Researcher: The target is serine acetyltransferase from Epsilonproteobacteria, possibly one domain of it: MIKSYEKFKEYINEDEKVNFGKSLSFKEKIFNNKYKLLLLLLRYCNFMINKKDKNLVEKIAFKIALKFYNHYKHKFNIEIKPKVKIGKGFRIPHPIGIVINSNAKIGDYFTILQNVTIGNKREIDDVAVIGNNVSIGAGAVVVGKVKIGNYVEIGANAVVVKNVPDNCIVAGVPAKIIKQK
The starting binder, a minibinder of 74 residues and the first baseline, is: SEEEEEEEEDPALREAARILRSPSLDERQMHRVVVIIIVAAVVGSKNAKARARRLLGEILRSSSNRRLFRRVLS

Computed backbone of the complex, before any changes:
């Protein structure tokens, strides 16, 4: 969770490194506001949603950030609510058609490709828990209360409905382990 | 350092101020000003945050700028 400005800056720096190859300068942050601004706004809104004692500047900045985030969210046709818990180094090569249930808990260095859904089954408390260094290939679906371990690779168009242990590659419908790493 | 951050931030914040005072200010230019303000407010140095606050105040004191500002946020 992002609990301080120092943590917020750490998350931004790590996100930028995995998406753009480096931490972005101030000038770079303001020049290309499509994808770069999306990540910055997501993290700031996540930080501010949980901050109880916002000063006036923070309240205004949060309102502006949230409106811009919702604009870009709609433009990219993605559904990632700012309250979702996603570790540092969130990598989105193609921020298109992604749905992440806001109750999901996702570790560090998570990569998600286009048209991926991480969703509930029927119950509100069906929460996916995903470890560190996981990648999810384009078009894959993760449904229900599943635990995905660390260093897992989910193949394109896979349908994951059961737990996945650490250090493996899964694929297919329903997804099965096809390689132990 | 904070001095290195301010050197990098200063041209952008001066640009935002220049745009706000332009007689040809339109919605695209206001969008650029608002982006500079929000990035400065969110990740800027103490100086950049203070300058962003002042720029926002300038927008809110003008009825025409307030109208453009609201359109950028809609």
Structures and outcomes alike are computed here, not measured, so any predicted effect on binding may be mistaken. The first design makes four replacements together: E8L in helix 1, and V35L, V39E and V42Y in helix 2. What is the binding consequence?

Modeller: Decline, and a large one by prediction. The baseline stays as it is. Before the change, the binder's Glu8 hydrogen-bonds to the target's Ser25 and to the backbone of Phe26. Val35 lies against Ile30 and Leu37, Val39 sits among Phe26, Lys29, Ile30 and Leu40, and Val42 meets Phe8 and Tyr44. With all four replacements, the model gives no dependable placement of the binder, so there are no new contacts to compare. One plausible contributor is V39E, which puts a charge where Val39 had mostly greasy neighbours, but the four are never separated here.

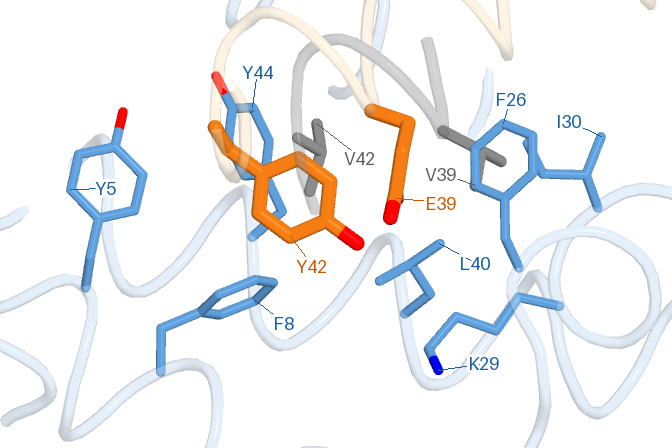
Close-up of V42Y and V39E, with the old side chains gray, the new ones orange and the target's Tyr5, Phe8, Phe26, Lys29, Ile30, Leu40 and Tyr44 blue. Each close-up shows one of several predicted models, with close polar atoms joined by dashes; the discussion ignores those that don't recur across predictions.

Researcher: The next design changes helix 2 at two places, I38L and V42I. Is the complex more or less stable?

Modeller: More stable, according to the prediction, so both replacements carry forward into the baseline. Ile38 lies against the target's Ala61, Ile64 and Ala65, and Leu38 meets the same three. Val42 touches Phe8 and Tyr44, and so does Ile42. Both new side chains stay hydrophobic, which suits these surroundings, but the contact partners don't change and so don't explain the gain. Nor can it be assigned to one replacement rather than the other.

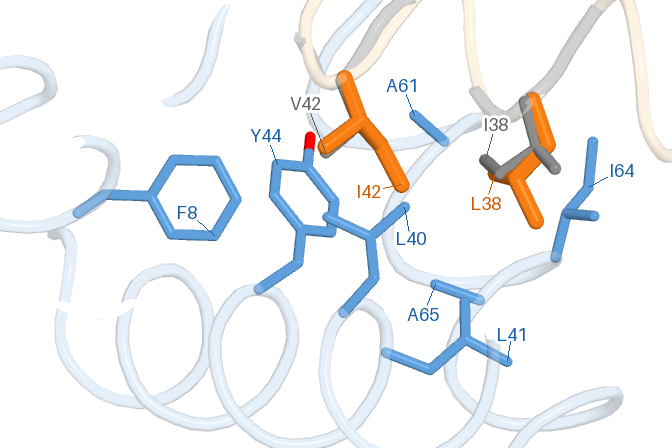
Close-up of I38L and V42I, with the target's Phe8, Leu40, Leu41, Tyr44, Ala61, Ile64 and Ala65.

Researcher: From that baseline, a design combines E9Q in helix 1, R32K and V34A in helix 2, and L73E in helix 4. Keep, cut or indifferent?

Modeller: Cut; predicted binding worsens, and the baseline is unchanged. Gln9 still rests on Phe26, as Glu9 does. Lys32 loses the contact Arg32 has with Phe31, while the smaller Ala34 keeps Val34's contact with Phe68. At the far end of the interface, Leu73 touches Ile64, Lys67 and Phe68. Glu73 keeps only Lys67, now with a salt bridge, and neighbouring Val72 also loses Phe68. A likely reading is that the new charge pairing doesn't repay the lost hydrophobic contact, though the other three replacements may share the blame.

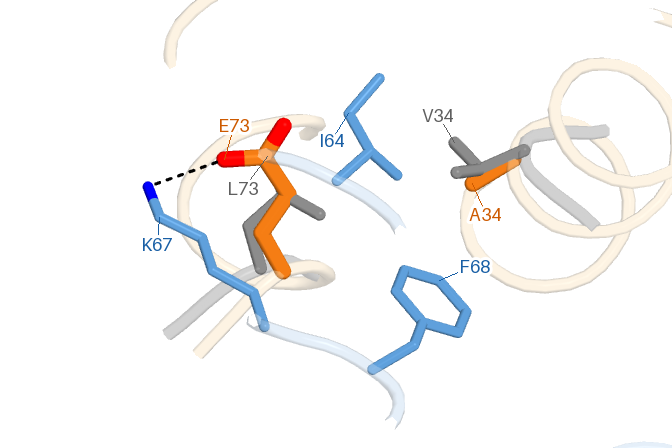
Close-up of L73E and V34A, with the target's Ile64, Lys67 and Phe68.

Researcher: Now L38E and V39S, side by side in helix 2. What outcome for binding do you anticipate?

Modeller: A marked decline, on the model's evidence; neither replacement is carried forward. Leu38 nestles against Ala61, Ile64 and Ala65. Glu38 keeps the first two and hydrogen-bonds to the backbone of Ala65. Val39 touches Phe26, Lys29, Ile30 and Leu40, whereas Ser39 retains only Phe26 and Ile30. Elsewhere, Ile42 reaches Leu40 and Lys49 hydrogen-bonds to Tyr5, while Glu8 loses Phe26. The probable problem is polarity: both replacements put polar groups into a largely hydrophobic patch, and the added hydrogen bonds don't make up for it.

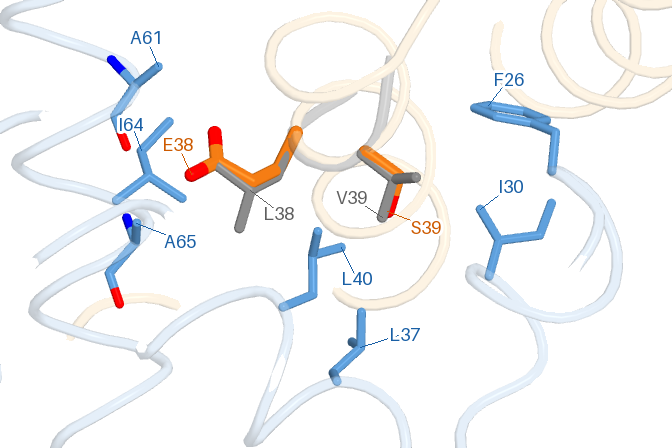
Close-up of L38E and V39S, with the target's Phe26, Ile30, Leu37, Leu40, Ala61, Ile64 and Ala65.

Researcher: The following design pairs R32Q with L38A, both in helix 2. For my report, what is the expected effect on binding?

Modeller: It is expected to diminish binding strongly, and the baseline holds. Gln32 has no lasting contact with the target, where Arg32 has Phe31. Ala38 touches only Ile64, having given up Leu38's contacts with Ala61 and Ala65. Some contacts appear elsewhere: Ile42 meets Leu40, and the backbones of Leu73 and Ser74 hydrogen-bond to Lys67, although Leu73 loses Phe68. Alanine is hydrophobic but small, so it probably leaves this spot underfilled. R32Q may also contribute.

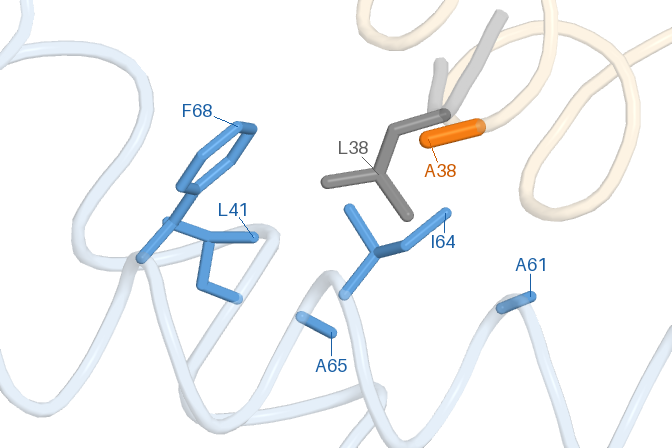
Close-up of L38A, with the target's Leu41, Ala61, Ile64, Ala65 and Phe68.

Researcher: Next come E8V and A12L in helix 1, V35I in helix 2 and L73E in helix 4. How does affinity respond?

Modeller: Predicted affinity decreases, so the baseline remains. Val8 only grazes Phe26 and Lys27, and Glu8's hydrogen bonding at Ser25 is gone. Two replacements widen their contacts: Leu12 adds Lys27 and Phe31 to Ala12's Phe26, and Ile35 adds Phe68 to Val35's Ile30 and Leu37. Glu73, however, has just a slight touch on His71, in place of Leu73's contacts with Ile64, Lys67 and Phe68. That loss of hydrophobic contact may outweigh the gains, but the design doesn't isolate it from E8V.

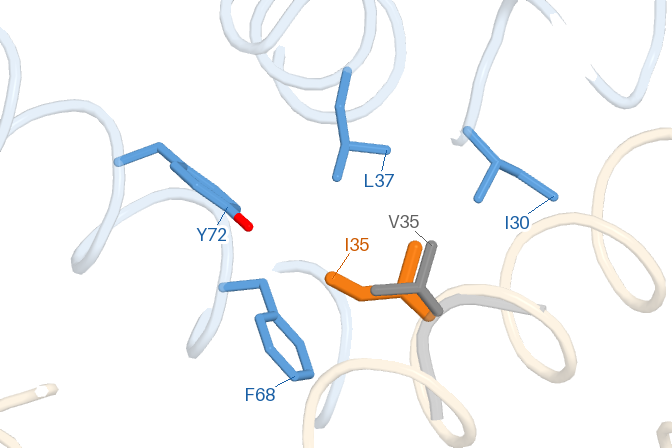
Close-up of V35I, with the target's Ile30, Leu37, Phe68 and Tyr72.

Researcher: Then V34T and V35L, adjacent in helix 2. A verdict on the binding consequence?

Modeller: None, by prediction; the pair comes out level, and the baseline keeps both valines. Thr34 touches Ile64 as well as the Phe68 that Val34 already meets. Leu35 gains Phe68 but loses Ile30, keeping Leu37. Away from the replacements, Glu8 loses Phe26 and Leu73 loses Phe68. These small gains and losses may roughly cancel. The result shows that the pair is tolerated, not that each replacement is neutral alone.

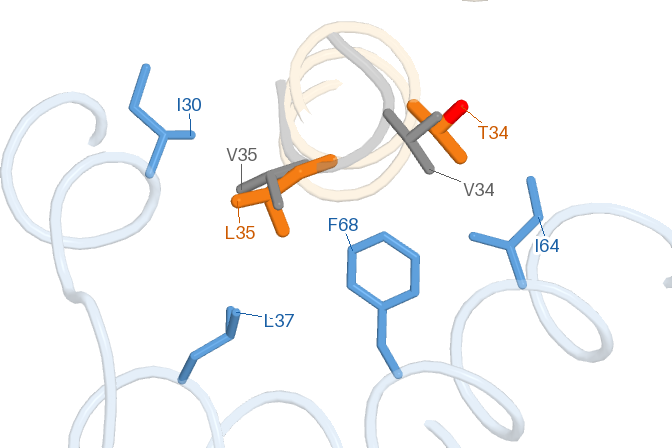
Close-up of V35L and V34T, with the target's Ile30, Leu37, Ile64 and Phe68.

Researcher: A broader design has E8K in helix 1, R32H and L38Q in helix 2, and R53Q in helix 3. More stable or less?

Modeller: Far less stable, as modelled, and the binder also settles in a different pose. The baseline stays. Lys8 has no steady partner on the target. His32 leaves Phe31 for a new set of neighbours, Tyr44, Met48, Val57 and Glu58, with hydrogen bonds to Tyr44 and Glu58. Gln38 leaves Ala61, Ile64 and Ala65, rests on Ile30 and hydrogen-bonds to the backbone of Lys29. Gln53 moves from Arg53's Val57 to Phe31. Polar Gln38 is a poor substitute for leucine in a hydrophobic pocket, which may help explain the shift, but four replacements are mixed here.

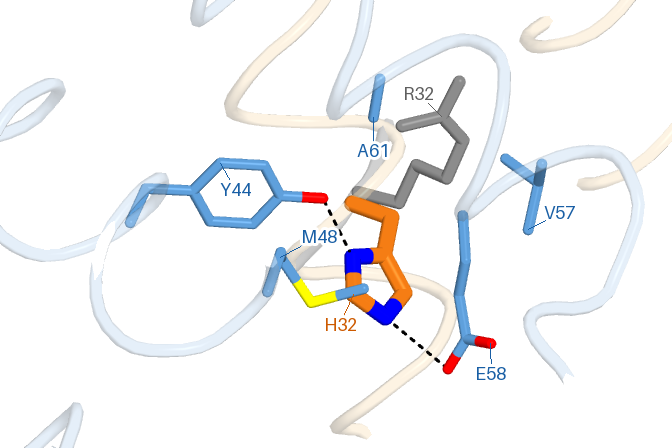
Close-up of R32H, with the old binder laid onto the new pose and the target's Tyr44, Met48, Val57, Glu58 and Ala61.

Researcher: What about E8T and E9M in helix 1, L38F in helix 2 and V72Y in helix 4? Keep, cut or indifferent?

Modeller: Cut; binding is predicted to worsen greatly, and nothing carries forward. Phe38 actually touches more of the target than Leu38, adding Leu41 and Tyr44 to Ala61, Ile64 and Ala65. Tyr72 keeps Phe68, adds Lys67 and hydrogen-bonds to it through its backbone. Met9 still meets Phe26, but Thr8 makes only light contact around Ser25. Meanwhile Ile36 loses Ile30, Phe69 loses Ile64 and Leu73 loses Phe68. Perhaps the bulkier aromatic side chains disturb their neighbours; the contacts alone don't settle why the fall is so large.

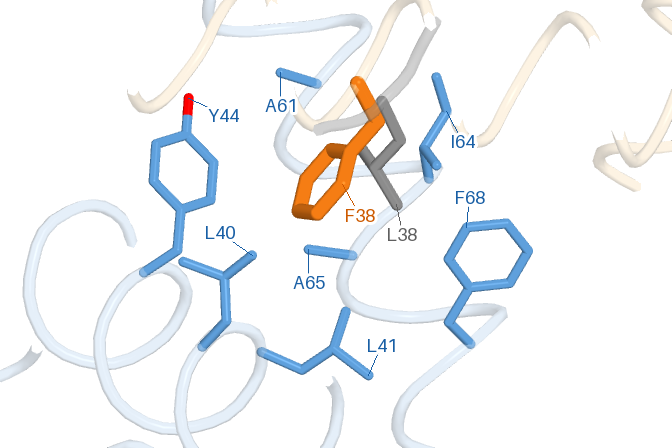
Close-up of L38F, with the target's Leu40, Leu41, Tyr44, Ala61, Ile64, Ala65 and Phe68.

Researcher: Next, V39A in helix 2 with F69H in helix 4. What do you anticipate for binding?

Modeller: A decline, in the model's view, leaving the baseline in place. Ala39 holds on to Phe26 but gives up Val39's contacts with Lys29, Ile30 and Leu40. His69 still rests on Ile64, as Phe69 does. Glu8 loses Phe26, while Lys49 and the backbone of Ile42 gain hydrogen bonds to Tyr5. The shorter side chain at 39 probably costs useful hydrophobic contact, though the more polar His69 can't be ruled out as a cause.

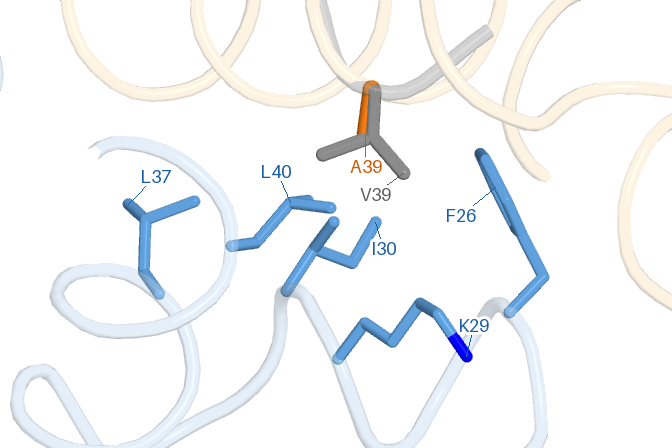
Close-up of V39A, with the target's Phe26, Lys29, Ile30, Leu37 and Leu40.

Researcher: Consider S62N, in a loop, and R70D, in helix 4. What is the expected effect on binding?

Modeller: The pair is expected to have no real effect, and the baseline is kept. Neither Ser62 nor Arg70 has a lasting contact with the target, and neither do Asn62 and Asp70. With both positions away from the interface, even the change from a positive to a negative charge at 70 apparently matters little.

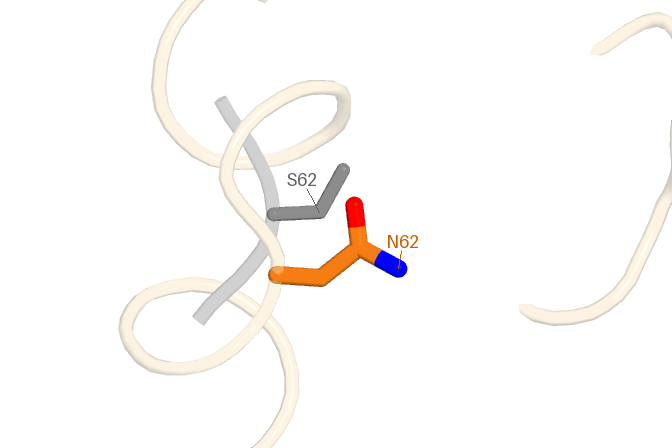
Close-up of S62N, with no target residue close enough to be drawn.

Researcher: The next design joins E8K in helix 1 to I42A in helix 2. How does affinity respond?

Modeller: No discernible effect on predicted affinity, so Glu8 and Ile42 stay in the baseline. Lys8 loses Glu8's hydrogen bonding at Ser25 and its contact with Phe26. Ala42, though smaller, still touches Phe8 and Tyr44, and Val34 gains Ile64. A small nonpolar side chain seems acceptable at 42. The level result also suggests that Glu8's hydrogen bonds are not essential, unless one replacement is masking the other's effect.

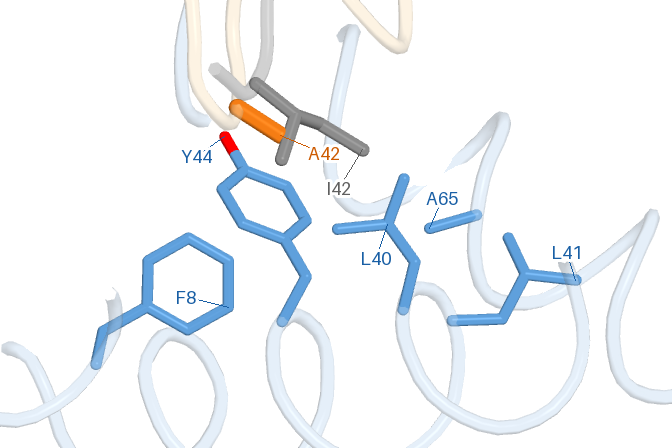
Close-up of I42A, with the target's Phe8, Leu40, Leu41, Tyr44 and Ala65.

Researcher: Now two acidic residues at the start of helix 2, H31E and R32E. One word again?

Modeller: None, as far as the prediction can tell; the baseline is unchanged. Glu31 keeps His31's contact with Phe68 and adds a hydrogen bond to Tyr72. Glu32 still rests on Phe31, as Arg32 does. Further away, Leu56 loses Ile60 and Phe69 loses Ile64. The retained contacts may be why this end of the helix tolerates the switch to negative charge.

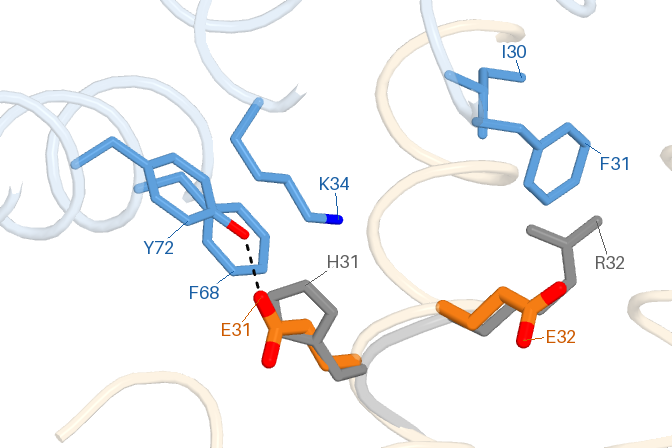
Close-up of H31E and R32E, with the target's Ile30, Phe31, Lys34, Phe68 and Tyr72.

Researcher: The next set is S22K in a loop, with I36A, V39L and I42P in helix 2. Is the complex more or less stable?

Modeller: Much less stable, by prediction, and the baseline stands. Ser22 has no steady contact to lose, but Ile36 rests on Ile30, Val39 on Phe26, Lys29, Ile30 and Leu40, and Ile42 on Phe8 and Tyr44. The model can't place the changed binder reliably, so its new contacts are unreadable. Proline generally fits badly inside a helix, making I42P a reasonable suspect, though not a proven one.

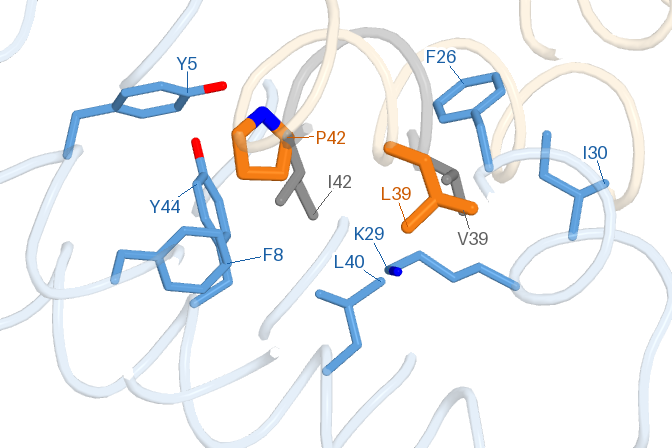
Close-up of V39L and I42P, with the target's Tyr5, Phe8, Phe26, Lys29, Ile30, Leu40 and Tyr44.

Researcher: Consider R32E and V35L in helix 2, L56F in helix 3 and L73M in helix 4. Keep, cut or indifferent?

Modeller: Keep; predicted binding improves, and all four enter the baseline. Glu32 makes only slight contact with Phe31. Leu35 retains Ile30 and Leu37 and adds Phe68. Phe56 stays on Ile60, as Leu56 does. Met73 exchanges Phe68 for Lys63 while keeping Ile64 and Lys67. Nearby, Val34 gains Ile64, Ile36 gains Phe31, and Ile42 trades Phe8 for Leu40; Glu8 loses Phe26. The three hydrophobic replacements probably suit this greasy surface, but no single one can be credited.

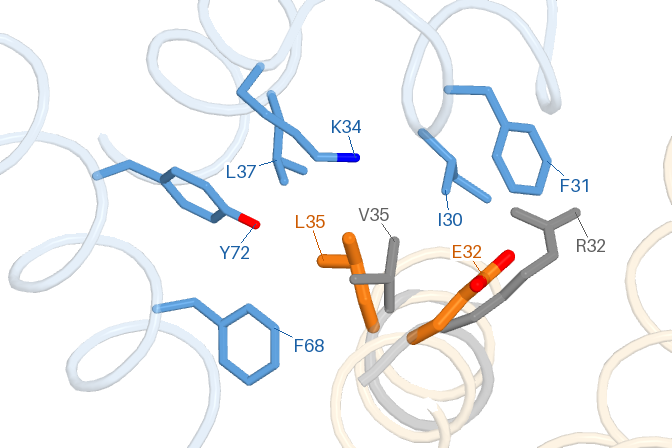
Close-up of V35L and R32E, with the target's Ile30, Phe31, Lys34, Leu37, Phe68 and Tyr72.

Researcher: Which design is best overall, and how does it compare with the start?

Modeller: It is this last one, carrying I38L, V42I, R32E, V35L, L56F and L73M. It is predicted to bind far better than the starting design, and its modelled interface is confident. The sequence is: SEEEEEEEEDPALREAARILRSPSLDERQMHEVVLIILVAAIVGSKNAKARARRLFGEILRSSSNRRLFRRVMS

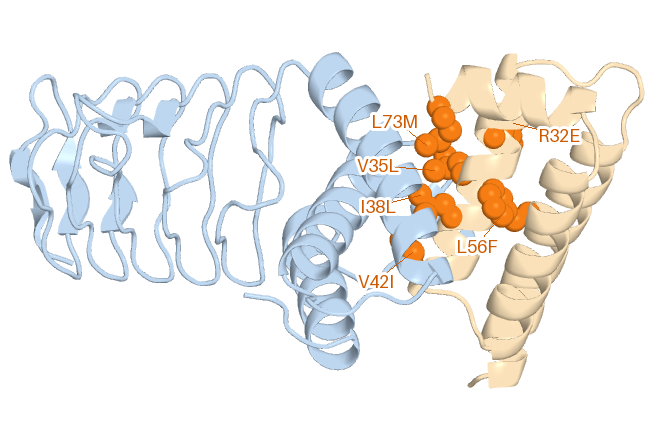
The whole final complex, with the target pale blue, the binder pale orange and the side chains that differ from the start shown as orange spheres.

Researcher: What, then, does this target want from a binder?

Modeller: The predictions favor a hydrophobic face on helix 2, supported by helices 3 and 4. Position 38 gives the most consistent signal: leucine sits well against Ala61, Ile64 and Ala65, while every design with Glu, Ala, Gln or Phe there falls far behind, always alongside other replacements. Valine is the safest choice at 39, near Phe26, Ile30 and Leu40; designs with Glu, Ser, Ala or Leu there all lose, again in company.

Position 35 suits an aliphatic side chain facing Ile30, Leu37 and Phe68. Leucine is in the best design, though its result depends on what accompanies it. Position 42 accepts isoleucine and seems to tolerate alanine, but Tyr and Pro appear only in designs that fail badly. At 73, Leu or Met looks preferable to Glu, even with Lys67 close by. Phe56 on Ile60 and Phe69 on Ile64 are reasonable to keep, with less evidence behind them.

The edges are more forgiving. Glutamate is tolerated at 31 and 32, Glu8's hydrogen bonds seem dispensable, and 62 and 70 lie clear of the target. The main things to avoid are polar or charged side chains at the hydrophobic centre, a side chain too small or too bulky at 38, and proline within helix 2. Because most replacements were tested in groups, these are preferences to test one at a time, not settled rules.